The target is a DUF5615 family PIN-like protein from Candidatus Pacearchaeota archaeon.

Target sequence: MLPSNIPKLLCDANIPYKLSNLLKKQGFDIIEPPSFAKDSEVAELSNSENRVILTFDRHFGNINLFPPEKYSGIVFIRIMPPLINSVFLSLTNLFNSVKSSEFKGKLFILSLAGFRVFPKSGR

Starting binder, a 78-residue minibinder: NPAAELGEPEPGYEVVPVPNTPMNRRKPSLASQLDAIDQRIDALARKGSDAGRREIRRLEAIAARLFSEMLRLIAMPQ

Co-folded model of the target and the binder:
């Protein structure tokens, strides 16, 4: 029962094993970067495999530190506390709302009530 | 207020709230119930008693049903 428009994911930093397992069981294509990977190496892996970065690290939400145009998509999960099913629901809502082709070059900041997108779409 | 929680949009940002539909109102309630059950299971598991293990099995059955319902709602057409 997987939402039909799911991008490939690259999990960075502190994603709980319970969450990544739940996502994998639902058919998400997820990989983790190598241990001790630099930000530039994470960016290269994301772009070479066309993977959206999924992270709890607030630094990825800073467009000056991580300019979205350099990445194949960034999803910063800003849900506190980051309870498994709440995060899972918010991710599925995101993937039901945004086509996999529309993540490139954008930052998505998730909350329970929805999400913010930078840069805004001209649609 | 959901719109207030999403925060004030900064220049260049778009805010996309979850639509206020009956299905979307049910999903957060189910997610919250599942999170509460998970927290309770974790607490019981840390104690490790026989009574706690029996209660964990009961809670897991409830969680399985609620999770199946949540998945059905997620999969429904918009």
């Amino acid at each position: 029962m997987l939402p039909s428009n799911i991008p490939k994911l690259l999990c960075d930093a502190n994603i709980p094993y319970k969450l990544s397992n739940l996502l994998k069981k639902q058919g998400f294509d997820i990989i983790e970067p190598p241990s001790f990977a630099k930000d530039s190496e994470v960016a290269e892996l994301s772009n070479s495999e066309n993977r959206v970065i999924l992270t709890f690290d607030r630094h990825f939400g800073n467009i000056n530190l991580f300019p979205p145009e350099k990445y194949s998509g960034i999803v910063f999960i800003r849900i506190m506390p980051p309870l498994i099913n709440s995060v899972f629901l918010s991710l599925t809502n995101l993937f039901n709302s945004v086509k996999s082709s529309e993540f490139k070059g954008k930052l998505f900041i998730l909350s329970l009530a929805g999400f913010r997108v930078f840069p805004k779409s001209g649609r | 207020n959901p719109a207030a929680e999403l925060g004030e949009p900064e220049p260049g940002y778009e805010v996309v709230p979850v639509p206020n539909t009956p299905m979307n109102r049910r999903k957060p309630s189910l997610a919250s119930q599942l999170d509460a059950i998970d927290q309770r299971i974790d607490a019981l598991a840390r104690k490790g008693s026989d009574a706690g293990r029996r209660e964990i099995r009961r809670l897991e059955a409830i969680a399985a049903r609620l999770f199946s319902e949540m998945l059905r709602l997620i999969a429904m057409p918009q």

The structures here are computed, and so are the binding outcomes, which rest on how well the predicted interfaces score; nothing has been measured.

The first mutant combines P11F, P17Y and K27F, and is predicted to impair binding severely. In the starting design, binder K27, on the first helix, lies against target L89, P17 only grazes target A113 and G114 at the edge of the strand, and P11 has no lasting contact. With the three aromatics in place, the model no longer settles on a trustworthy pose, so the new contacts can't be read. Bulky rings may crowd this surface, but the mutations aren't separated. The mutant is set aside, and the next one again starts from the best design so far.

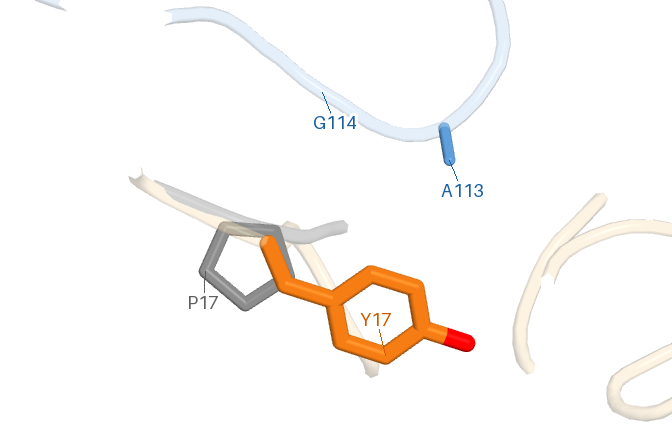
Close-up of P17Y near target A113 and G114, with the old side chain in gray, the new one in orange and the target's residues in blue. In every panel, a dashed line is a polar contact in that particular model; the text goes by what most predictions agree on, which may be fewer bonds.

Next come L6F, E8R and V16Q, and predicted affinity decreases sharply. Binder L6, in the N-terminal loop, nestles against target A113, G114 and F115. E8 lightly meets target R116, and V16, on the binder's strand, covers target F115 while pairing with it backbone to backbone. The mutant's pose is unreliable. One likely factor is polar glutamine replacing valine over a phenylalanine, though L6F and E8R could matter as much. The starting design remains the best.

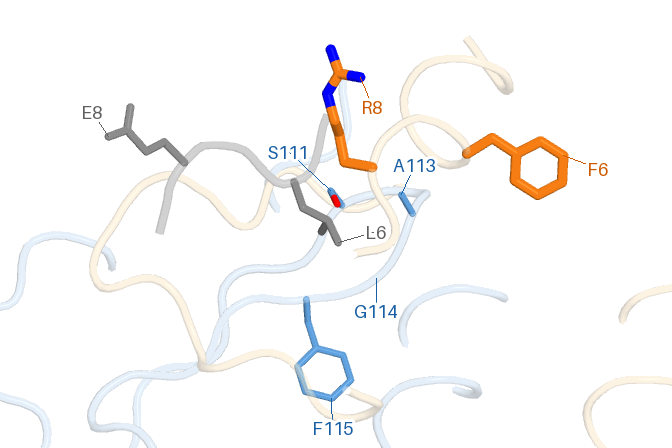
L6F and E8R, laid onto the earlier design's pose, near target S111, A113, G114 and F115.

P11E, Q39R and I74L follow, and this mutant is expected to reduce affinity. The pose holds this time. Binder E11 gains a faint contact with target F118, and R39, on the first helix, still rests on target L83 as Q39 did. On the second helix, I74 touches target L89 and T92, whereas L74 keeps only T92. The lost L89 contact may explain the predicted loss, even though leucine is as greasy as isoleucine. None of the three changes is kept.

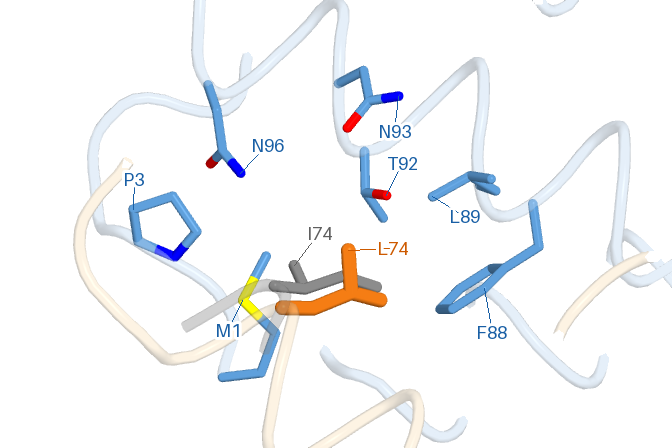
Close-up of I74L with target M1, P3, F88, L89, T92, N93 and N96.

G12Y, Y13L and D35M are then tried together, with a large predicted loss. Binder G12 pairs through its backbone with target K120, and Y13 sits on target F118. D35, on the first helix, uses its side chain to hydrogen-bond target N85 and S86 and the backbone of target I84, N85 and S86. No dependable pose survives the mutations. Methionine can't replace aspartate's polar hydrogen bonds, which is a plausible cause, but the two loop mutations may contribute. The best design so far doesn't change.

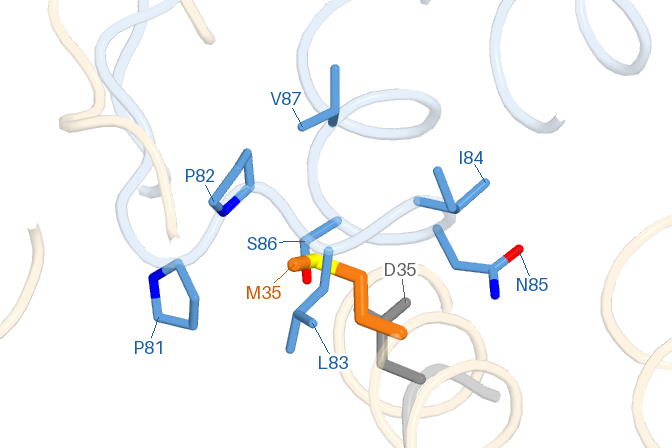
D35M, laid onto the earlier design's pose, near target P81, P82, L83, I84, N85, S86 and V87.

The mutant with E8L, V18T and D38S is predicted to diminish binding greatly. Binder V18, in the loop after the strand, pairs with the backbone of target A113 and also covers its side chain. D38, on the first helix, hydrogen-bonds target N85, while E8 has only its light contact with target R116. The modelled interface loses its confident pose. Threonine is more polar than valine, which may suit the spot beside the alanine less well, but the result belongs to all three mutations. They are dropped.

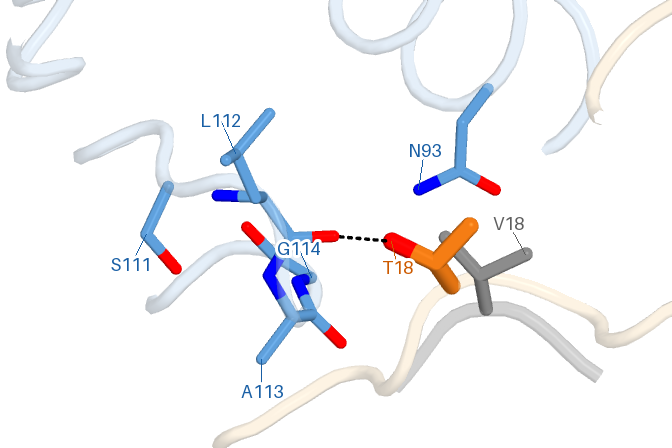
Close-up of V18T near target N93, S111, L112, A113 and G114.

E14W, K27F and Q78Y come next, and binding is predicted to suffer heavily. Binder E14, on the strand, pairs with the backbone of target V117, lies along target K120 and reaches the backbone of target S121. K27 rests on target L89, and Q78, at the C-terminus, has no lasting contact. The mutant's pose can't be trusted. Tryptophan gives up the negative charge that suits target K120, a possible reason. K27F has now appeared in two strongly disfavored mutants, never alone. The starting design still leads.

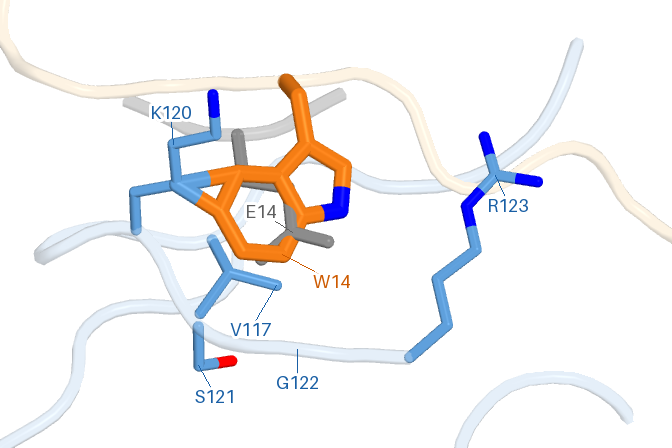
Close-up of E14W near target V117, K120, S121, G122 and R123.

Now E8P, S29E and K47E are combined, and the mutant is predicted to improve binding. Binder E8 only skims target R116, while P8 makes a backbone hydrogen bond to it. Neighboring L6 gains a backbone hydrogen bond to the same arginine, and F67, on the second helix, also reaches target Q26. Binder positions 29 and 47 have no lasting target contact before or after. Proline's stiffness may help hold the loop, but the mutations aren't tested apart. All three are carried forward in the new best design.

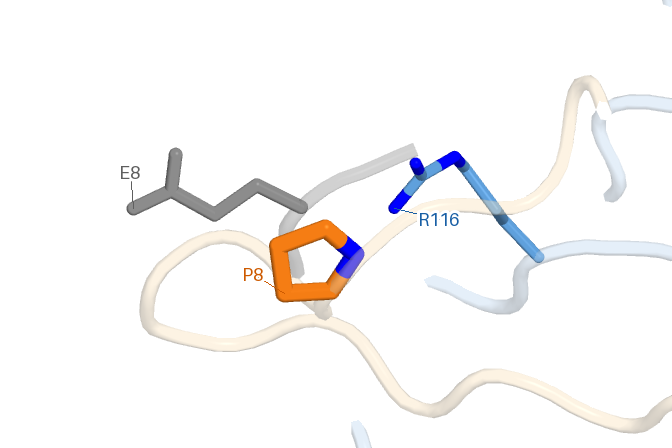
Close-up of E8P beside target R116.

On that background, E5S, Y13V and E14M are expected to reduce affinity by a wide margin. Binder E5 has no lasting contact, Y13 covers target F118, and E14 combines backbone pairing to target V117 with contact along target K120. The new pose is unreliable. Valine has no aromatic ring to set against F118, and methionine has no charge to offer K120, so either loss could contribute. The mutant isn't kept.

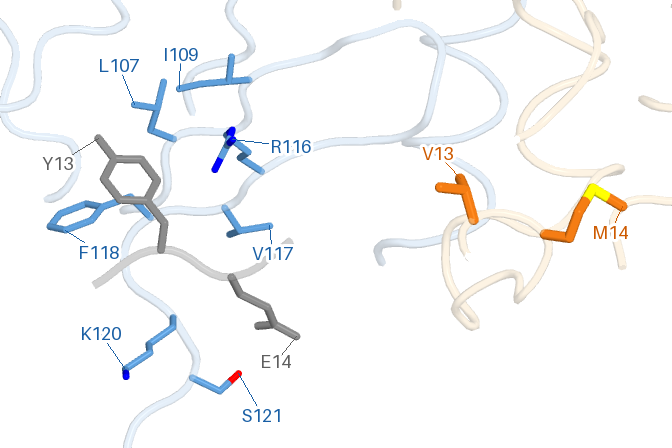
Y13V and E14M, laid onto the earlier design's pose, near target L107, I109, R116, V117, F118, K120 and S121.

G12I, V15M and D35Y together bring a predicted loss of affinity. Binder I12 touches target F118 but gives up the backbone pairing with target K120. M15 stays against target R116, as V15 did. Y35 keeps target L83 but loses every hydrogen bond to target N85 and S86, while L6 drops away from target A113, G114 and R116. Y13 gains contacts with target I109, R116 and V117, which apparently don't compensate. Tyrosine's bulk and lack of charge at position 35 are a likely part of the problem. The best design so far stands.

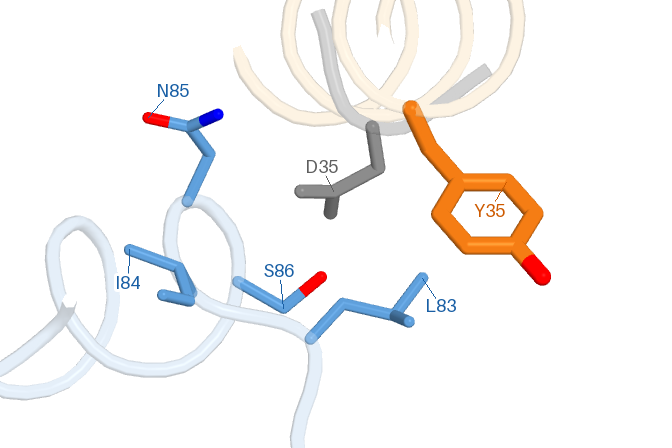
Close-up of D35Y near target L83, I84, N85 and S86.

With G12R, V15R and I74M, binding is predicted to weaken. Binder R12 keeps the backbone pairing with target K120 and adds contact with target F118. R15 still lies against target R116, and M74 touches target F88, L89 and T92 but loses a backbone hydrogen bond to target N96. The loop's backbone hydrogen bonds from L6 and P8 to target R116 also disappear. Two added arginines near a target lysine and arginine may introduce charge repulsion. These mutations go no further.

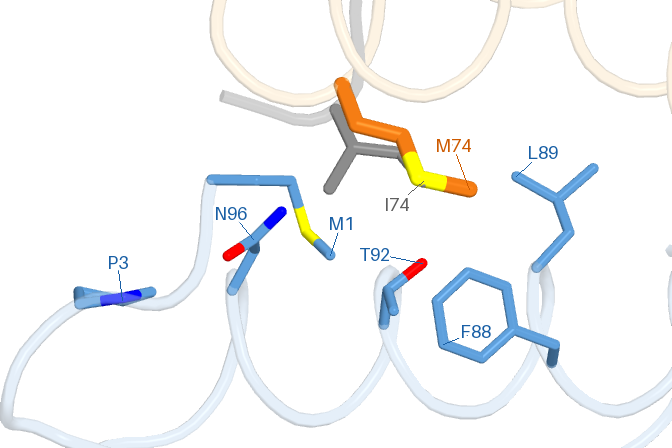
Close-up of I74M with target M1, P3, F88, L89, T92 and N96.

The trio P28H, D42E and M70R is predicted to impair binding. Binder H28 stays on target L89 and adds a side-chain hydrogen bond to the backbone of target L112. E42 loses D42's salt bridge with target K18, despite having the same charge. R70 still touches target F88 and hydrogen-bonds target N85, but nearby F67 comes off target F88 and Q26. A charged arginine probably suits the greasy F88 patch less well than methionine does. The previous best is retained.

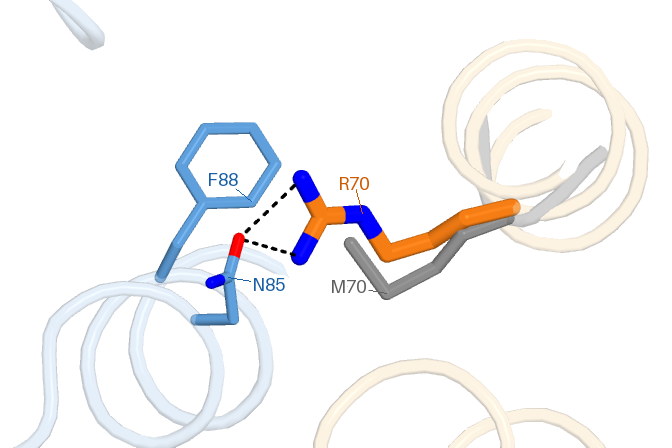
Close-up of M70R near target N85 and F88.

L6E, G7A and D35H make up the next mutant, whose predicted affinity decreases strongly. Binder E6 loses all lasting contact with target A113, G114 and R116, and A7 loses G7's slight touch on R116. H35 retains target L83 but none of the hydrogen bonds to target N85 and S86. The second helix shifts its contacts, with L71 meeting target F28 and I74 meeting target I6 and F95. Charged glutamate is a poor match for the small, nonpolar A113 and G114, which may be one cause among several. The mutant is discarded.

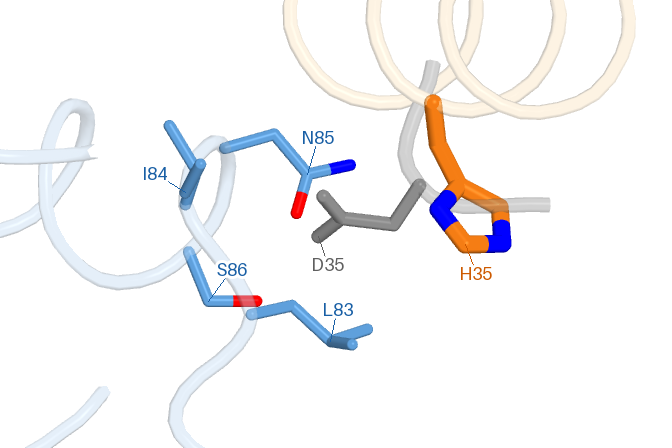
Close-up of D35H near target L83, I84, N85 and S86.

P2E, A4Y and Y13K are tested next, and the predicted loss is large. Binder P2 and A4 begin without lasting contacts; E2 stays that way, while Y4 finds target N62. At position 13, the aromatic contact with target F118 is replaced by a lysine close to target K120. L6 also leaves target A113, G114 and R116. Repulsion between the two positive charges is a reasonable explanation, though not an isolated one. The best design so far is unchanged.

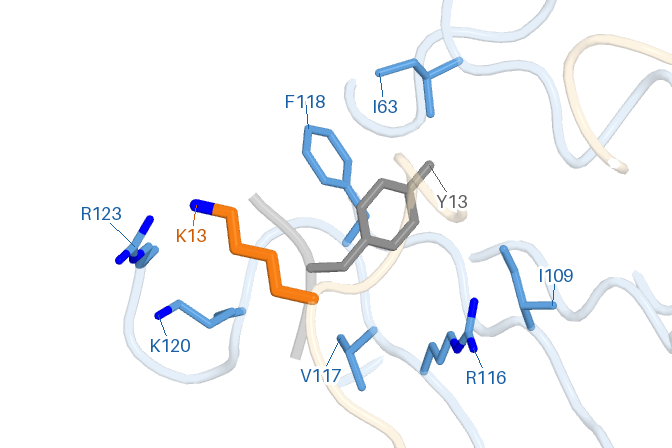
Close-up of Y13K near target I63, I109, R116, V117, F118, K120 and R123.

P9D, Y13S and V18Y also give a steep predicted drop in affinity. Binder D9 loses P9's light contact with target R116. S13 still touches target F118 and hydrogen-bonds R116, and Y18 keeps its backbone pairing with target A113 while spreading over target N93, L112, G114 and F115. L6, however, moves off A113 and G114. The added contacts don't explain the result; perhaps the larger tyrosine displaces L6. The mutant isn't adopted.

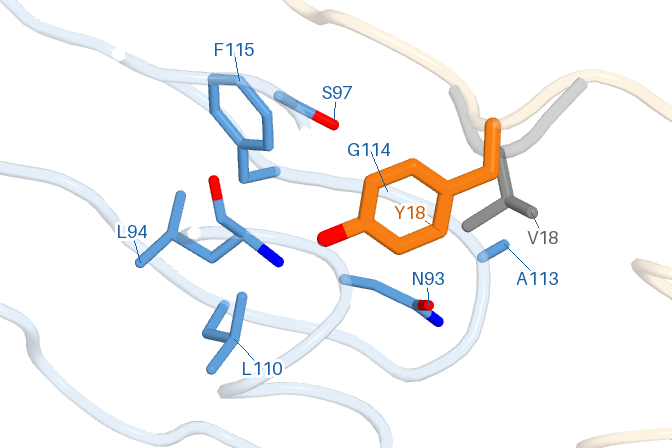
Close-up of V18Y near target N93, L94, S97, L110, A113, G114 and F115.

For P9V, V15A and R65P, the outcome is a predicted gain. Binder V9 and P65 have no lasting target contact, and A15 touches target F115 and R116 only lightly, where V15 had rested firmly on R116. Around them, G7 gains a backbone hydrogen bond to target R116, E14 spreads onto target V117, and Q39 regains target L83. The smaller alanine may give the neighboring residues room to settle, though no mutant isolates it. All three mutations join the best design so far.

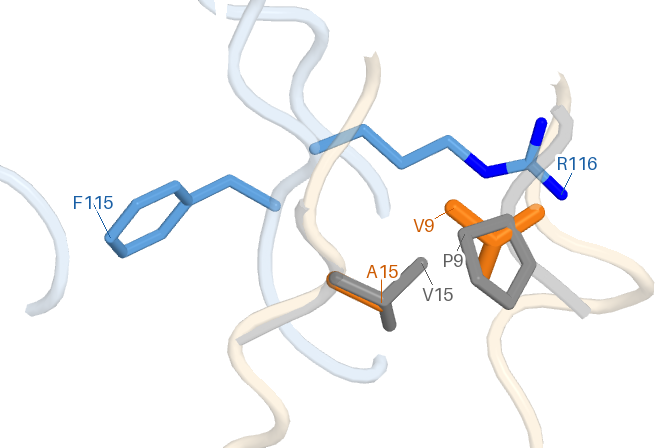
Close-up of V15A and P9V near target F115 and R116.

From there, V9I, N20D and D38S leave predicted affinity about the same. Binder I9 lightly meets target R116, D20 makes no lasting contact, and E14 loses target V117. S38 replaces D38's salt bridge with target K18 by a hydrogen bond to the same lysine. Keeping a polar partner there may be enough. It also suggests that D38S wasn't the main cause of the heavy loss seen earlier alongside E8L and V18T. With no predicted gain, the mutations aren't carried forward.

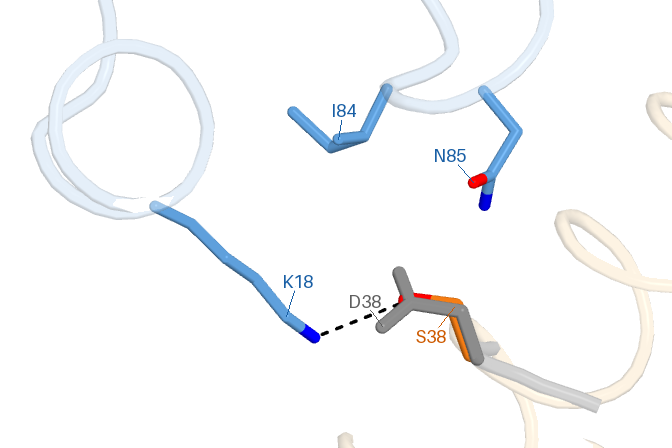
Close-up of D38S near target K18, I84 and N85.

P17K, D35N and L71A likewise produce little predicted change. Binder K17 grazes target A113 and G114 just as P17 did. N35 keeps target L83 and side-chain hydrogen bonds to target N85 and S86, losing only some of those to the backbone. A71 trades target Q26 and F88 for target M1. Asparagine is close to aspartate in size and still polar, which may be why it is tolerated. The current best holds its place.

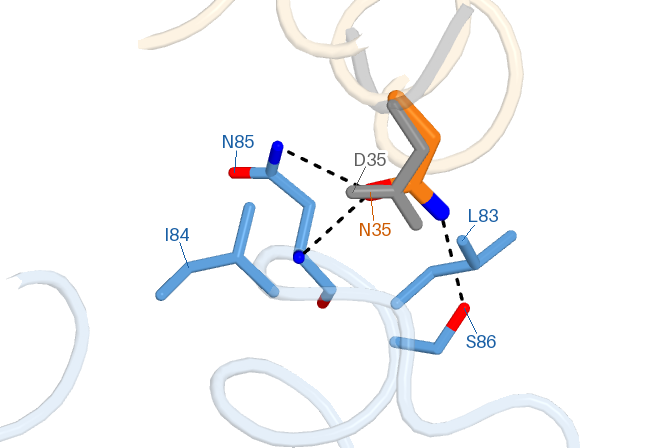
Close-up of D35N near target L83, I84, N85 and S86.

Finally, L6V, A31L and D38Y are predicted to diminish binding greatly. Binder V6 only brushes target A113 and R116, losing target G114 and the backbone hydrogen bond to R116. L31 contacts target N85 and S86, but D35 loses its hydrogen bonds to the backbone of target I84 and S86. Y38 gives up the salt bridge with target K18. Valine's shorter side chain may fill the L6 site poorly, though the other mutations could weigh just as much. The mutant is rejected.

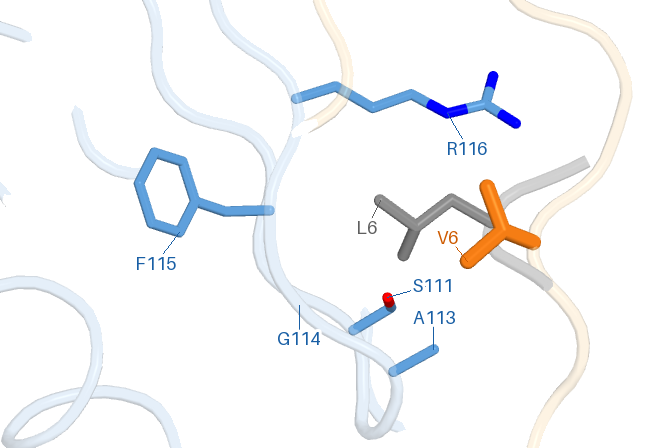
Close-up of L6V near target S111, A113, G114, F115 and R116.

The overall best design is therefore the one carrying E8P, P9V, V15A, S29E, K47E and R65P, and it is predicted to bind better than the starting design.

Final binder: NPAAELGPVEPGYEAVPVPNTPMNRRKPELASQLDAIDQRIDALAREGSDAGRREIRRLEAIAAPLFSEMLRLIAMPQ

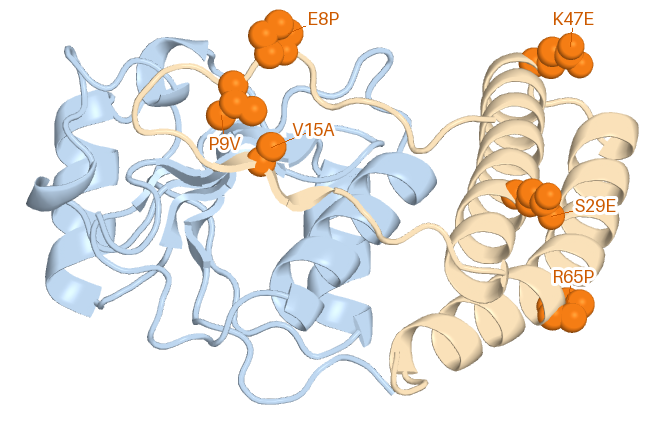
The whole final complex, with the target in pale blue, the binder in pale orange and the side chains that differ from the start as orange spheres.

For this target, the predictions favor a binder whose strand and flanking loops pair with the target's edge from A113 to K120. Binder G12, E14, V16 and V18 supply the backbone pairing. Leucine is the safest choice at position 6, since phenylalanine, glutamate and valine all appear in strongly disfavored mutants. Position 13 seems to want tyrosine over target F118; leucine, valine, lysine and serine all accompany large predicted losses. Position 14 is best left as glutamate near target K120, and position 18 as valine. At position 15, small alanine sits in a favored mutant, while methionine and arginine sit in disfavored ones. Proline at position 8 comes with a predicted gain, arginine and leucine with losses. Because these mutations always came in groups, each preference is a lead rather than a proven cause.

On the first helix, position 35 needs a compact, polar side chain for target N85 and S86: asparagine is tolerated, while methionine, tyrosine and histidine accompany losses. Position 38 should probably stay polar to engage target K18, with aspartate or serine preferred to tyrosine. Leaving K27 alone also looks prudent. On the second helix, F67, M70 and I74 offer greasy cover for target F88 and L89, and even leucine or methionine at position 74 comes with a predicted loss. L71 looks more forgiving, since alanine is tolerated. The predictions advise against bulky aromatics in the tight spots, extra positive charge near target R116 and K120, and judging a mutation by added contacts alone.